A histidine, flanked by two others on the same helix, sits at the heart of this site on the DinB-like domain-containing protein from Bacillales. Charged side chains surround it, and a patch of aromatic and aliphatic residues lies nearby. An 81-residue minibinder was mutated against this surface, each step starting from the best design so far. All structures and binding changes here were predicted by computer, and none was confirmed by measurement.

The target: MNSTDSYKRKAYVKERNDRMNQHKKDILSHYNHSIAFADSLKSVSEDEWRTPIGEGKWTVAEVIGHFVPWDEFVLHQRLPYFFSTEELPKGPDAEETNHRAASKAREDSQEKTIDGFISARTALCKAVGEIPDEKWERTFTIGKTTLSLSQYLKGLKDHDEHHFSQIKNALK

The starting binder: SAAEVIAEVRRLVAAGQDFEAFMLAYRYLLELFVNRREIDDELVELYAELYRDRGIDPEVYLVDAEWFLEDLRDVQEERNR

Predicted starting complex, target first:
């Protein structure tokens, strides 16, 4: 291998690694921000905590609470299986899962729901951080869609950002 | 711009890249929503078409595309009052 080819290979690998590292950093930063955001919700009043995010929609409590079973699903039934030879487990029924989570959030105290979110999200953040950098651009197929781990986790971040915006709008 | 995003979404659909088209529409609209910027009506209709008519699988993202559409509709209605 001549020196020009060696320099080109090294530059390509560095650019790819920098991009993979940046995706991981962005996702981990988001998870830390989401934990801090949820913790800050401990300071809102019970009335604000139980405020619907819109007419006929979930309350702030129900939105925060619904993340817990989905974070647990990702942690236990998605991440371990993305790189295994085993078939991906089927996701739970979304309507039933959301209904149960919302009902639990209505029954639980504000602090209990927030602590549940922080606990589940902290575990997820740790597991995501332990995924080796080189696996972040590996692909897998869910249904008919093929995507990388980085694309998948960015989608979960987008879902978070949507709901956090709903909460912020409701609490103004 | 919304016009540029709409053109690219339509190009991706024509190329058979429905998932990529959906994600582009979704992320651009989400940025507008989060930053309280004006929502483009044509892009909202493209977004709705992409998940309702073309069957984007929510299990991929755990995305509640219907709830986001409802939020976008609420913004449109508020603007028109």
């Amino acid at each position: 291998m001549n020196s020009t080819d060696s320099y080109k290979r090294k530059a390509y690998v560095k650019e790819r690694n920098d991009r993979m590292n940046q995706h991981k950093k962005d996702i981990l930063s988001h998870y830390n921000h989401s934990i801090a955001f949820a913790d800050s919700l401990k300071s809102v009043s019970e009335d604000e905590w139980r405020t619907p995010i819109g007419e006929g929609k979930w309350t702030v409590a129900e939105v925060i609470g619904h993340f817990v079973p989905w974070d647990e699903f990702v942690l236990h039934q998605r991440l371990p299986y993305f790189f295994s030879t085993e078939e991906l487990p089927k996701g739970p029924d979304a309507e039933e899962t959301n209904h149960r989570a919302a009902s639990k959030a209505r029954e639980d105290s504000q602090e209990k729901t927030i602590d549940g979110f922080i606990s589940a999200r902290t575990a997820l953040c740790k597991a995501v951080g332990e995924i080796p950098d080189e696996k972040w651009e590996r692909t897998f197929t869910i249904g008919k869609t093929t995507l990388s781990l980085s694309q998948y986790l960015k989608g979960l971040k987008d879902h978070d950002e949507h709901h956090f915006s709903q909460i912020k709008n409701a609490l103004k | 711009s919304a016009a540029e995003v709409i053109a690219e979404v339509r190009r991706l659909v024509a190329a058979g890249q429905d998932f990529e088209a959906f994600m582009l529409a979704y992320r651009y609209l989400l940025e507008l929503f989060v930053n309280r910027r004006e929502i483009d009506d044509e892009l909202v209709e493209l977004y709705a078409e992409l998940y309702r008519d073309r069957g984007i699988d929510p299990e991929v993202y755990l995305v509640d595309a219907e709830w986001f559409l409802e939020d976008l509709r609420d913004v449109q209605e508020e603007r028109n009052r």

The first step, R to W at position 27 in the binder's second helix, was predicted to reduce affinity sharply. R27 had formed a salt bridge with the target's D158 while lying close to its positively charged K154. With tryptophan, the binder had no reliable placement. A bulky ring may fit poorly against this charged pair, and the mutation was dropped.

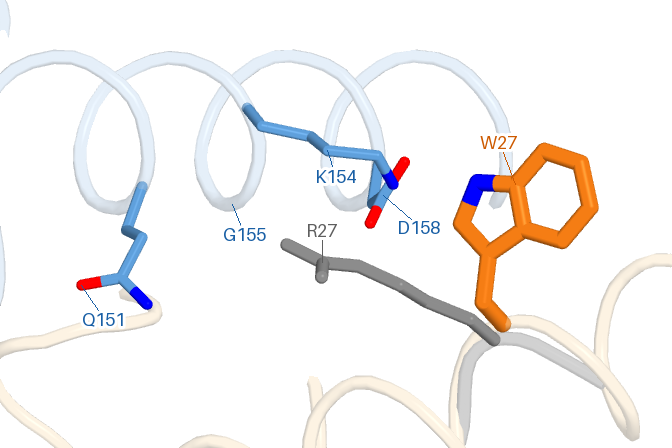
R to W at position 27 near the target's K154 and D158, with the old side chain gray, the new one orange and target residues blue. Each close-up shows one of several predicted models, with close polar atoms joined by dashes; the text follows the consensus of the predictions, so the two can differ.

Next came D to Y at position 74, in the fourth helix, and predicted binding worsened greatly. D74 had paired with the target's K57. Tyrosine lacks the charge for that salt bridge, which may be why no convincing complex emerged. The aspartate stayed.

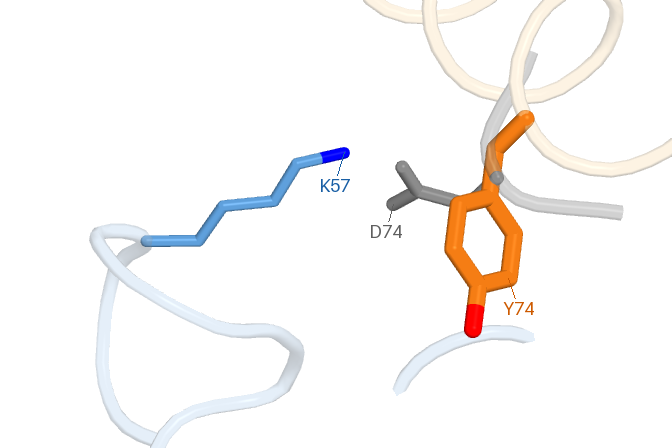
D to Y at position 74, with the target's K57.

With L to Q at position 30, F to Y at 68 and E to D at 70, the binder's modelled hold was far weaker. L30 had rested against the target's D158 and H162, F68 against H162, and E70 had only grazed K57. The variant found no dependable pose and was discarded. Extra polarity around the histidine could be responsible, but the three effects cannot be separated.

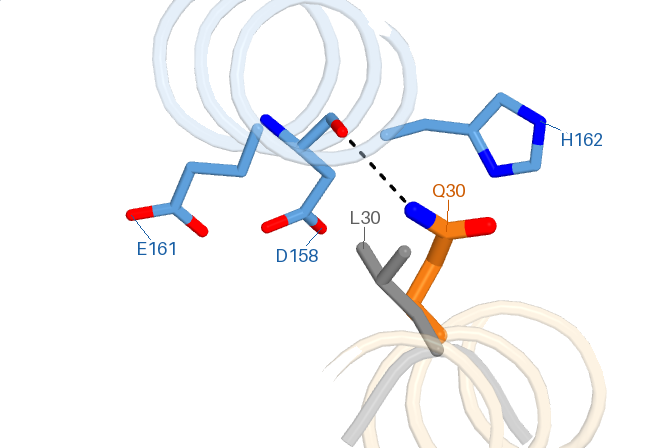
L to Q at position 30, with the target's D158, E161 and H162.

Pairing F to H at position 33 with D to K at 74 brought a large predicted regression from the best design so far. The binder's F33 had leaned on the target's S165, and lysine at 74 put a positive charge where an acid had faced the target's K57. Repulsion is a plausible cause, though the histidine may have contributed. The pose became uncertain, and neither mutation was kept.

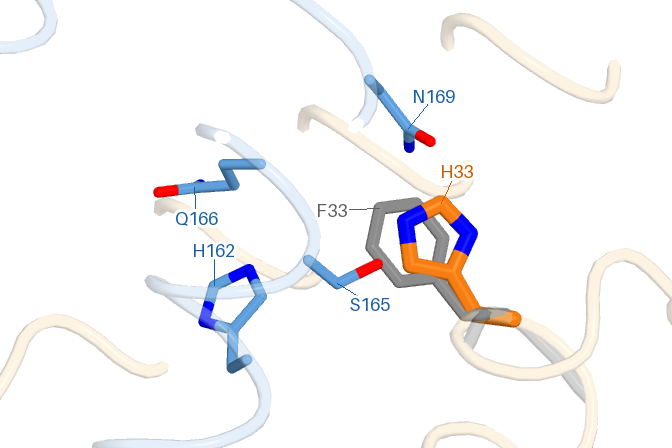
F to H at position 33, overlaid on the earlier pose, near the target's H162 and S165.

The combination of L to H at position 30 and V to G at 34 was also expected to cut affinity steeply. It replaced the leucine lying on the target's D158 and H162, along with a valine that brushed E161 and S165. Glycine tends to loosen helices, so the lack of a credible complex could reflect either poorer packing or a less stable second helix. Both were discarded.

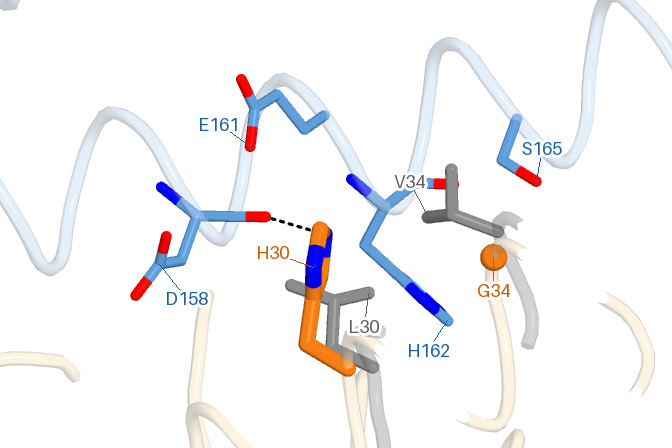
L to H at position 30 and V to G at 34, with the target's D158, E161, H162 and S165.

For R to G at position 36 with W to A at 67, computed binding worsened. The binder's loop residue R36 had hydrogen-bonded to the target's N169, though near the like-charged K172, while W67 in the fourth helix had nestled against W58 and H163. Alanine cannot cover the same surface as tryptophan, but either loss might explain the unresolved pose. The starting design remained in place.

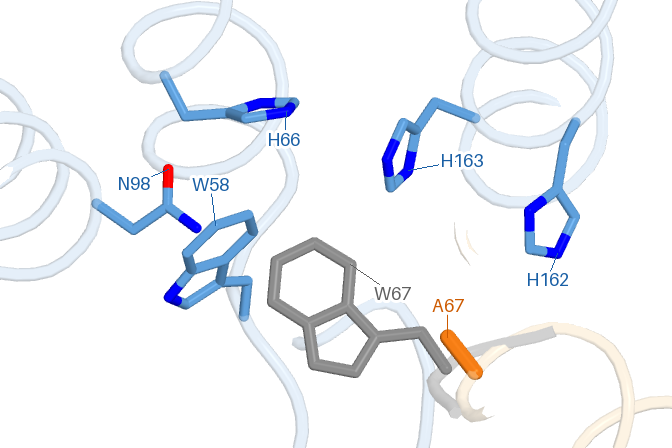
W to A at position 67, near the target's W58 and H163.

With F to Y at position 33 and V to L at 60, the predicted hold was stronger. Both kept their partners on the target: S165 for the tyrosine, and I142, T145 and L147 for the leucine, which sits in a binder loop. That loop rearranged, with D57 gaining a hydrogen bond to the target's K144 backbone and Y61 trading G155 for the target's W70 and F73. The binder's L62 lost contact with W70 and its backbone bond to H159. Better aromatic packing may have helped, though neither mutation can take sole credit. Both were carried forward.

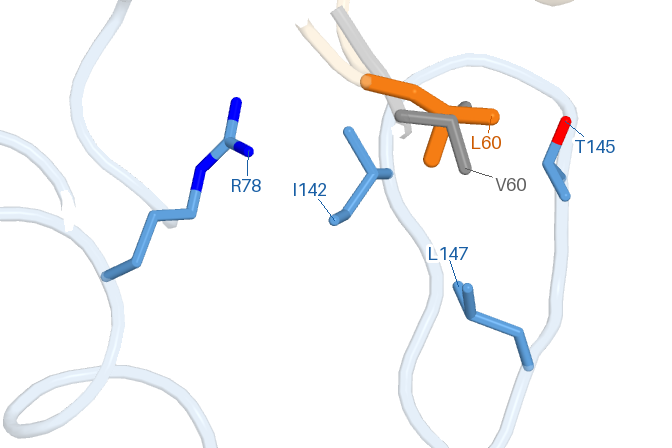
V to L at position 60, with the target's I142, T145 and L147.

Changing D to H at position 57 and D to L at 64, both loop residues, was a major predicted setback. H57 made a backbone hydrogen bond to the target's T145 in place of the old bond to K144, and L64 settled against H159. The whole binder shifted, pulling Y33 off the target's S165 and L60 off I142. The new contacts apparently did not compensate, and the pair was dropped.

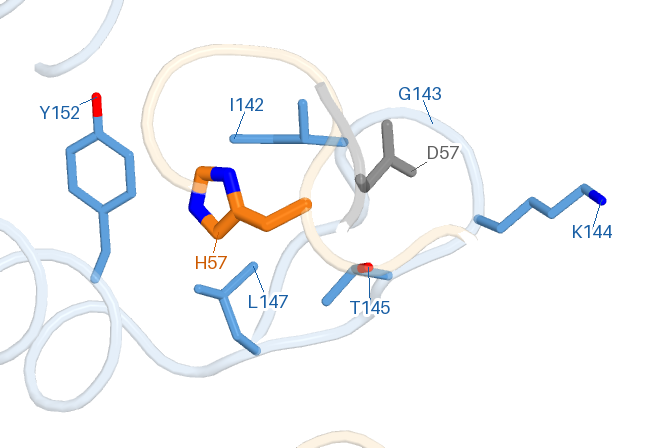
D to H at position 57, near the target's K144 and T145.

Y to W at position 61 lowered the predicted affinity. The tyrosine had lain against the target's W70, F73, G91 and A94 and hydrogen-bonded to the P92 backbone. Tryptophan touched G155 instead. The larger ring, lacking a hydroxyl, seems a poorer match for that pocket, so Y61 stayed.

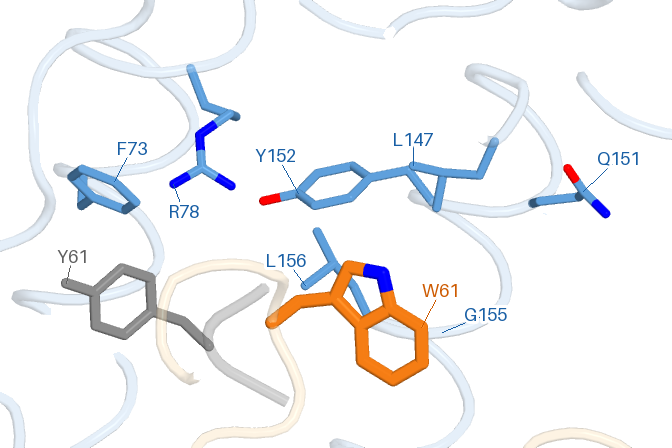
Y to W at position 61, near the target's F73 and G155.

After D to E at position 64 and F to I at 68, modelled binding fell a long way. The binder's D64 had only skimmed the target's H159, H162 and H163, whereas F68 had pressed against H162. No trustworthy pose remained, and both mutations were set aside. Losing a flat ring beside the histidine may matter, but so may the longer acid.

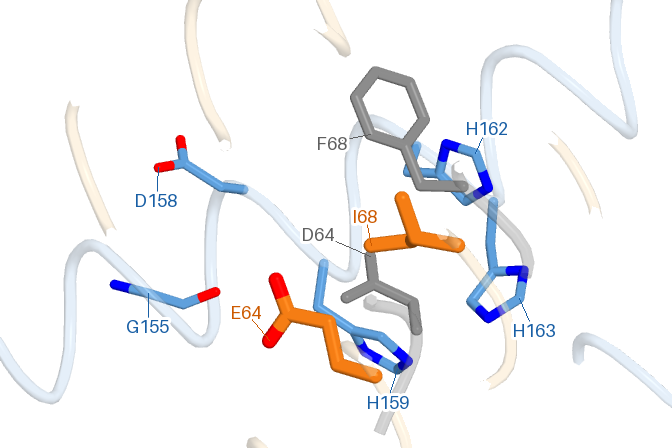
D to E at position 64 and F to I at 68, with the target's H159, H162 and H163.

With R to G at position 36, L to S at 60 and D to N at 64, the expected grip was weaker. N64 gained hydrogen bonds to the target's H159 and H163, but G36 made no lasting contact and S60 scarcely reached I142. The binder's Y61 also slipped off the target's F73 and G91. Lost nonpolar packing may have outweighed the new bonds, and the trio was not kept.

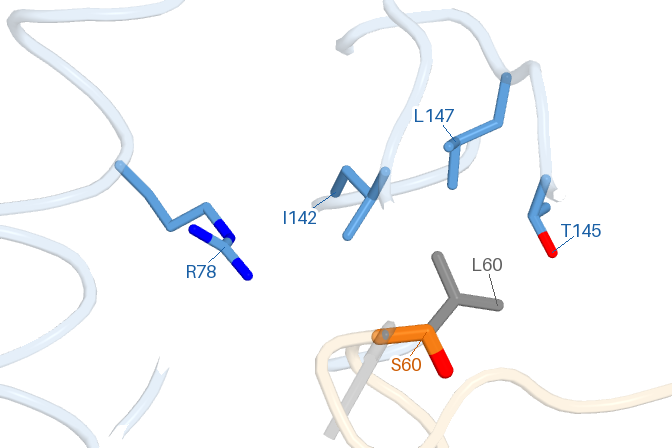
L to S at position 60, with the target's I142, T145 and L147.

On its own, D to Y at position 57 fell far behind the best design so far in the prediction. The tyrosine exchanged the bond to the target's K144 backbone for packing against I142, T145 and Y152. The binder moved, losing contacts with the target's K154 and S165 and a backbone bond to R78. As with histidine here, a ring seems to have disturbed the wider fit. D57 stayed.

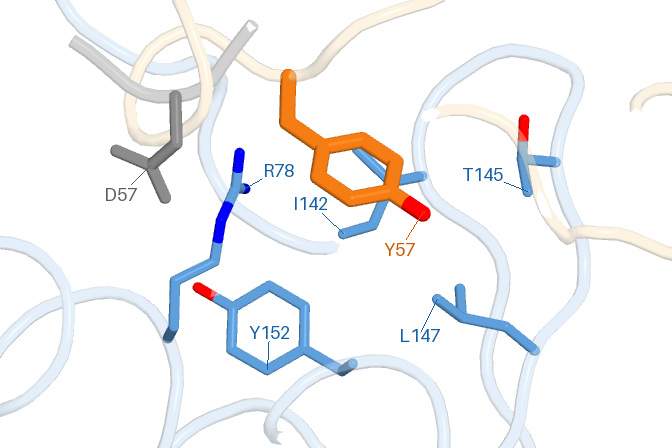
D to Y at position 57, with the old binder overlaid on the new pose, near the target's I142, T145 and Y152.

Together, M to Q at position 23, R to S at 27 and A to N at 65 were predicted to enhance affinity. In the second helix, Q23 hydrogen-bonded to the target's Q151 backbone, where methionine had made only glancing contacts. S27 gave up the salt bridge but hydrogen-bonded to both K154 and D158 on the target, removing a positive charge from beside the lysine. N65 made no consistent contact. Neutral polar groups appear to suit this stretch, although no mutation was tested alone. All three were carried forward.

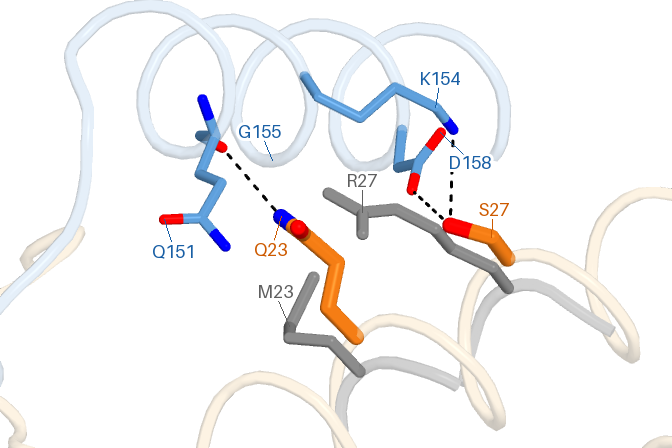
R to S at position 27 and M to Q at 23, with the target's Q151, K154 and D158.

For L to V at position 60, predicted binding held about level. Valine kept the target's I142 and T145 and the backbone bond to R78, while exchanging L147 for Y152. Either branched nonpolar side chain seems adequate here, and leucine was retained.

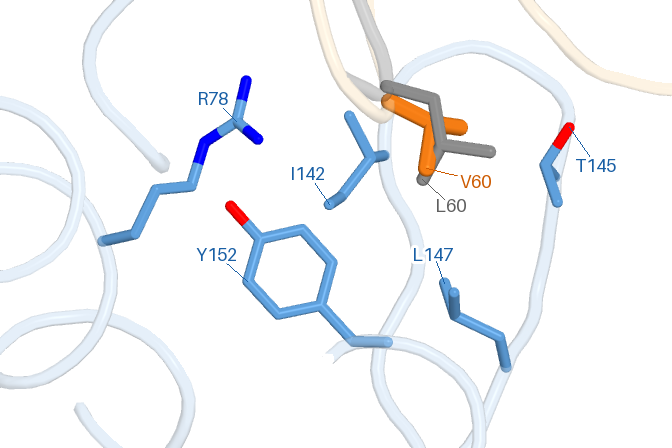
L to V at position 60, with the target's R78, I142, T145, L147 and Y152.

With V to K at position 34, the computed hold was stronger. Valine had hardly reached the target's E161, but the long, positive lysine formed a salt bridge with it. That pairing probably drove the gain, even though the binder's E31 now lay near the same acid and hydrogen bonds to the target's N169, G91 and R78 were lost. K34 joined the best design so far.

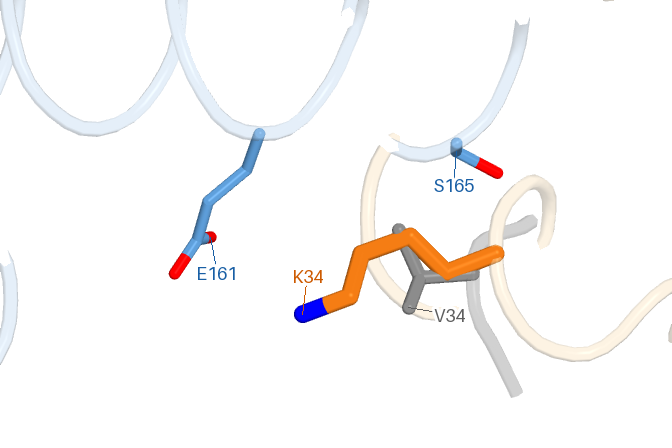
V to K at position 34, with the target's E161 and S165.

On this background, Y to W at position 61 was a predicted regression. Tryptophan lay against the target's L147, Y152, G155 and L156, abandoning tyrosine's contacts with W70, F73 and G91 and its bond to the P92 backbone. Again the original pocket appeared to be the better seat, and tyrosine remained.

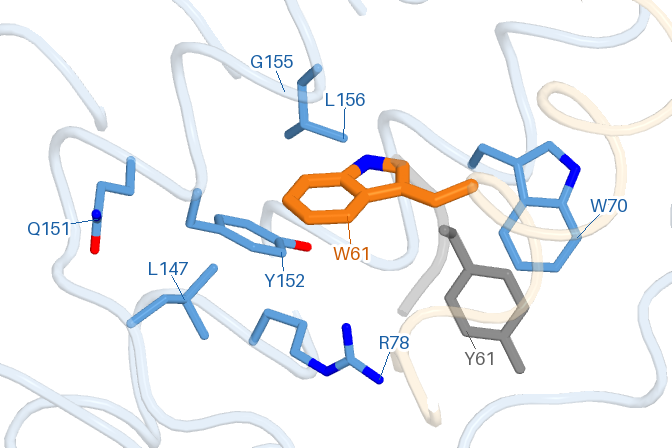
Y to W at position 61, near the target's W70, L147, Y152, G155 and L156.

L to V at position 60, now alongside K34, was roughly neutral for predicted affinity. Valine kept the target's T145 and L147 but lost I142, while the binder's L62 gained a backbone hydrogen bond to H159. These small changes may have cancelled out, and leucine stayed.

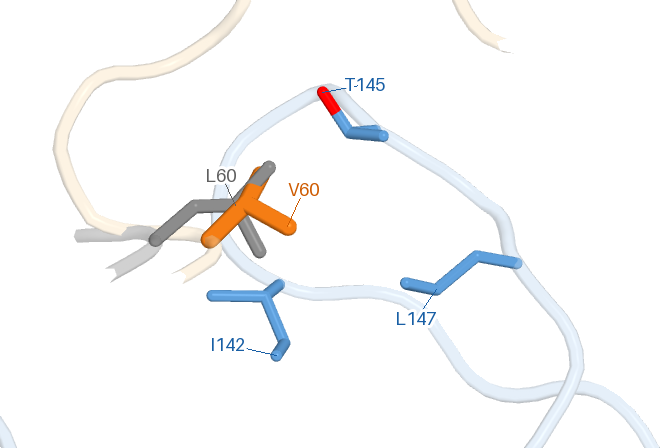
L to V at position 60, with the target's I142, T145 and L147.

The best design overall carried Q23, S27, Y33, K34, L60 and N65. It was predicted to bind far better than the start, with a confidently modelled interface.

Its sequence: SAAEVIAEVRRLVAAGQDFEAFQLAYSYLLELYKNRREIDDELVELYAELYRDRGIDPELYLVDNEWFLEDLRDVQEERNR

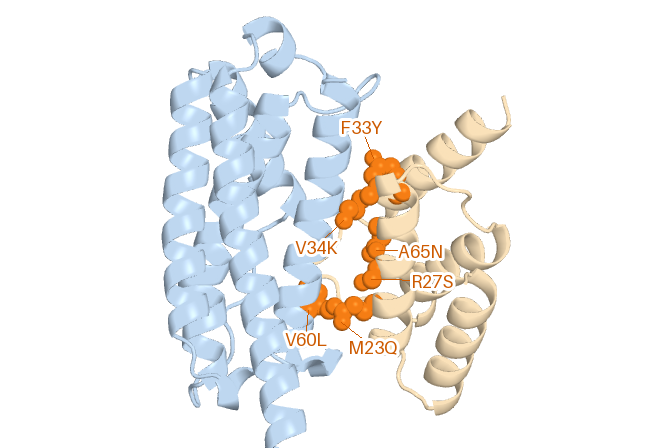
The whole final complex, with the target pale blue, the binder pale orange and side chains that differ from the start as orange spheres.

For this target, the predictions favor polar partners along the binder's second helix: glutamine at 23 for the target's Q151 backbone, serine at 27 between K154 and D158, and lysine at 34 opposite E161. In the binder's loop, they favor aspartate at 57, leucine or valine at 60 against the target's I142, T145 and L147, and tyrosine at 61 beside W70 and F73. The binder's L30, Y33, W67 and F68 supply packing around the target's H162 and H163, though they were only ever changed in combination. Acids in the fourth helix suit the target's K57, and D74 appears worth keeping. The predictions argue against bulky rings at binder positions 27 and 57, tryptophan at 61, and tyrosine or, less certainly, lysine at 74.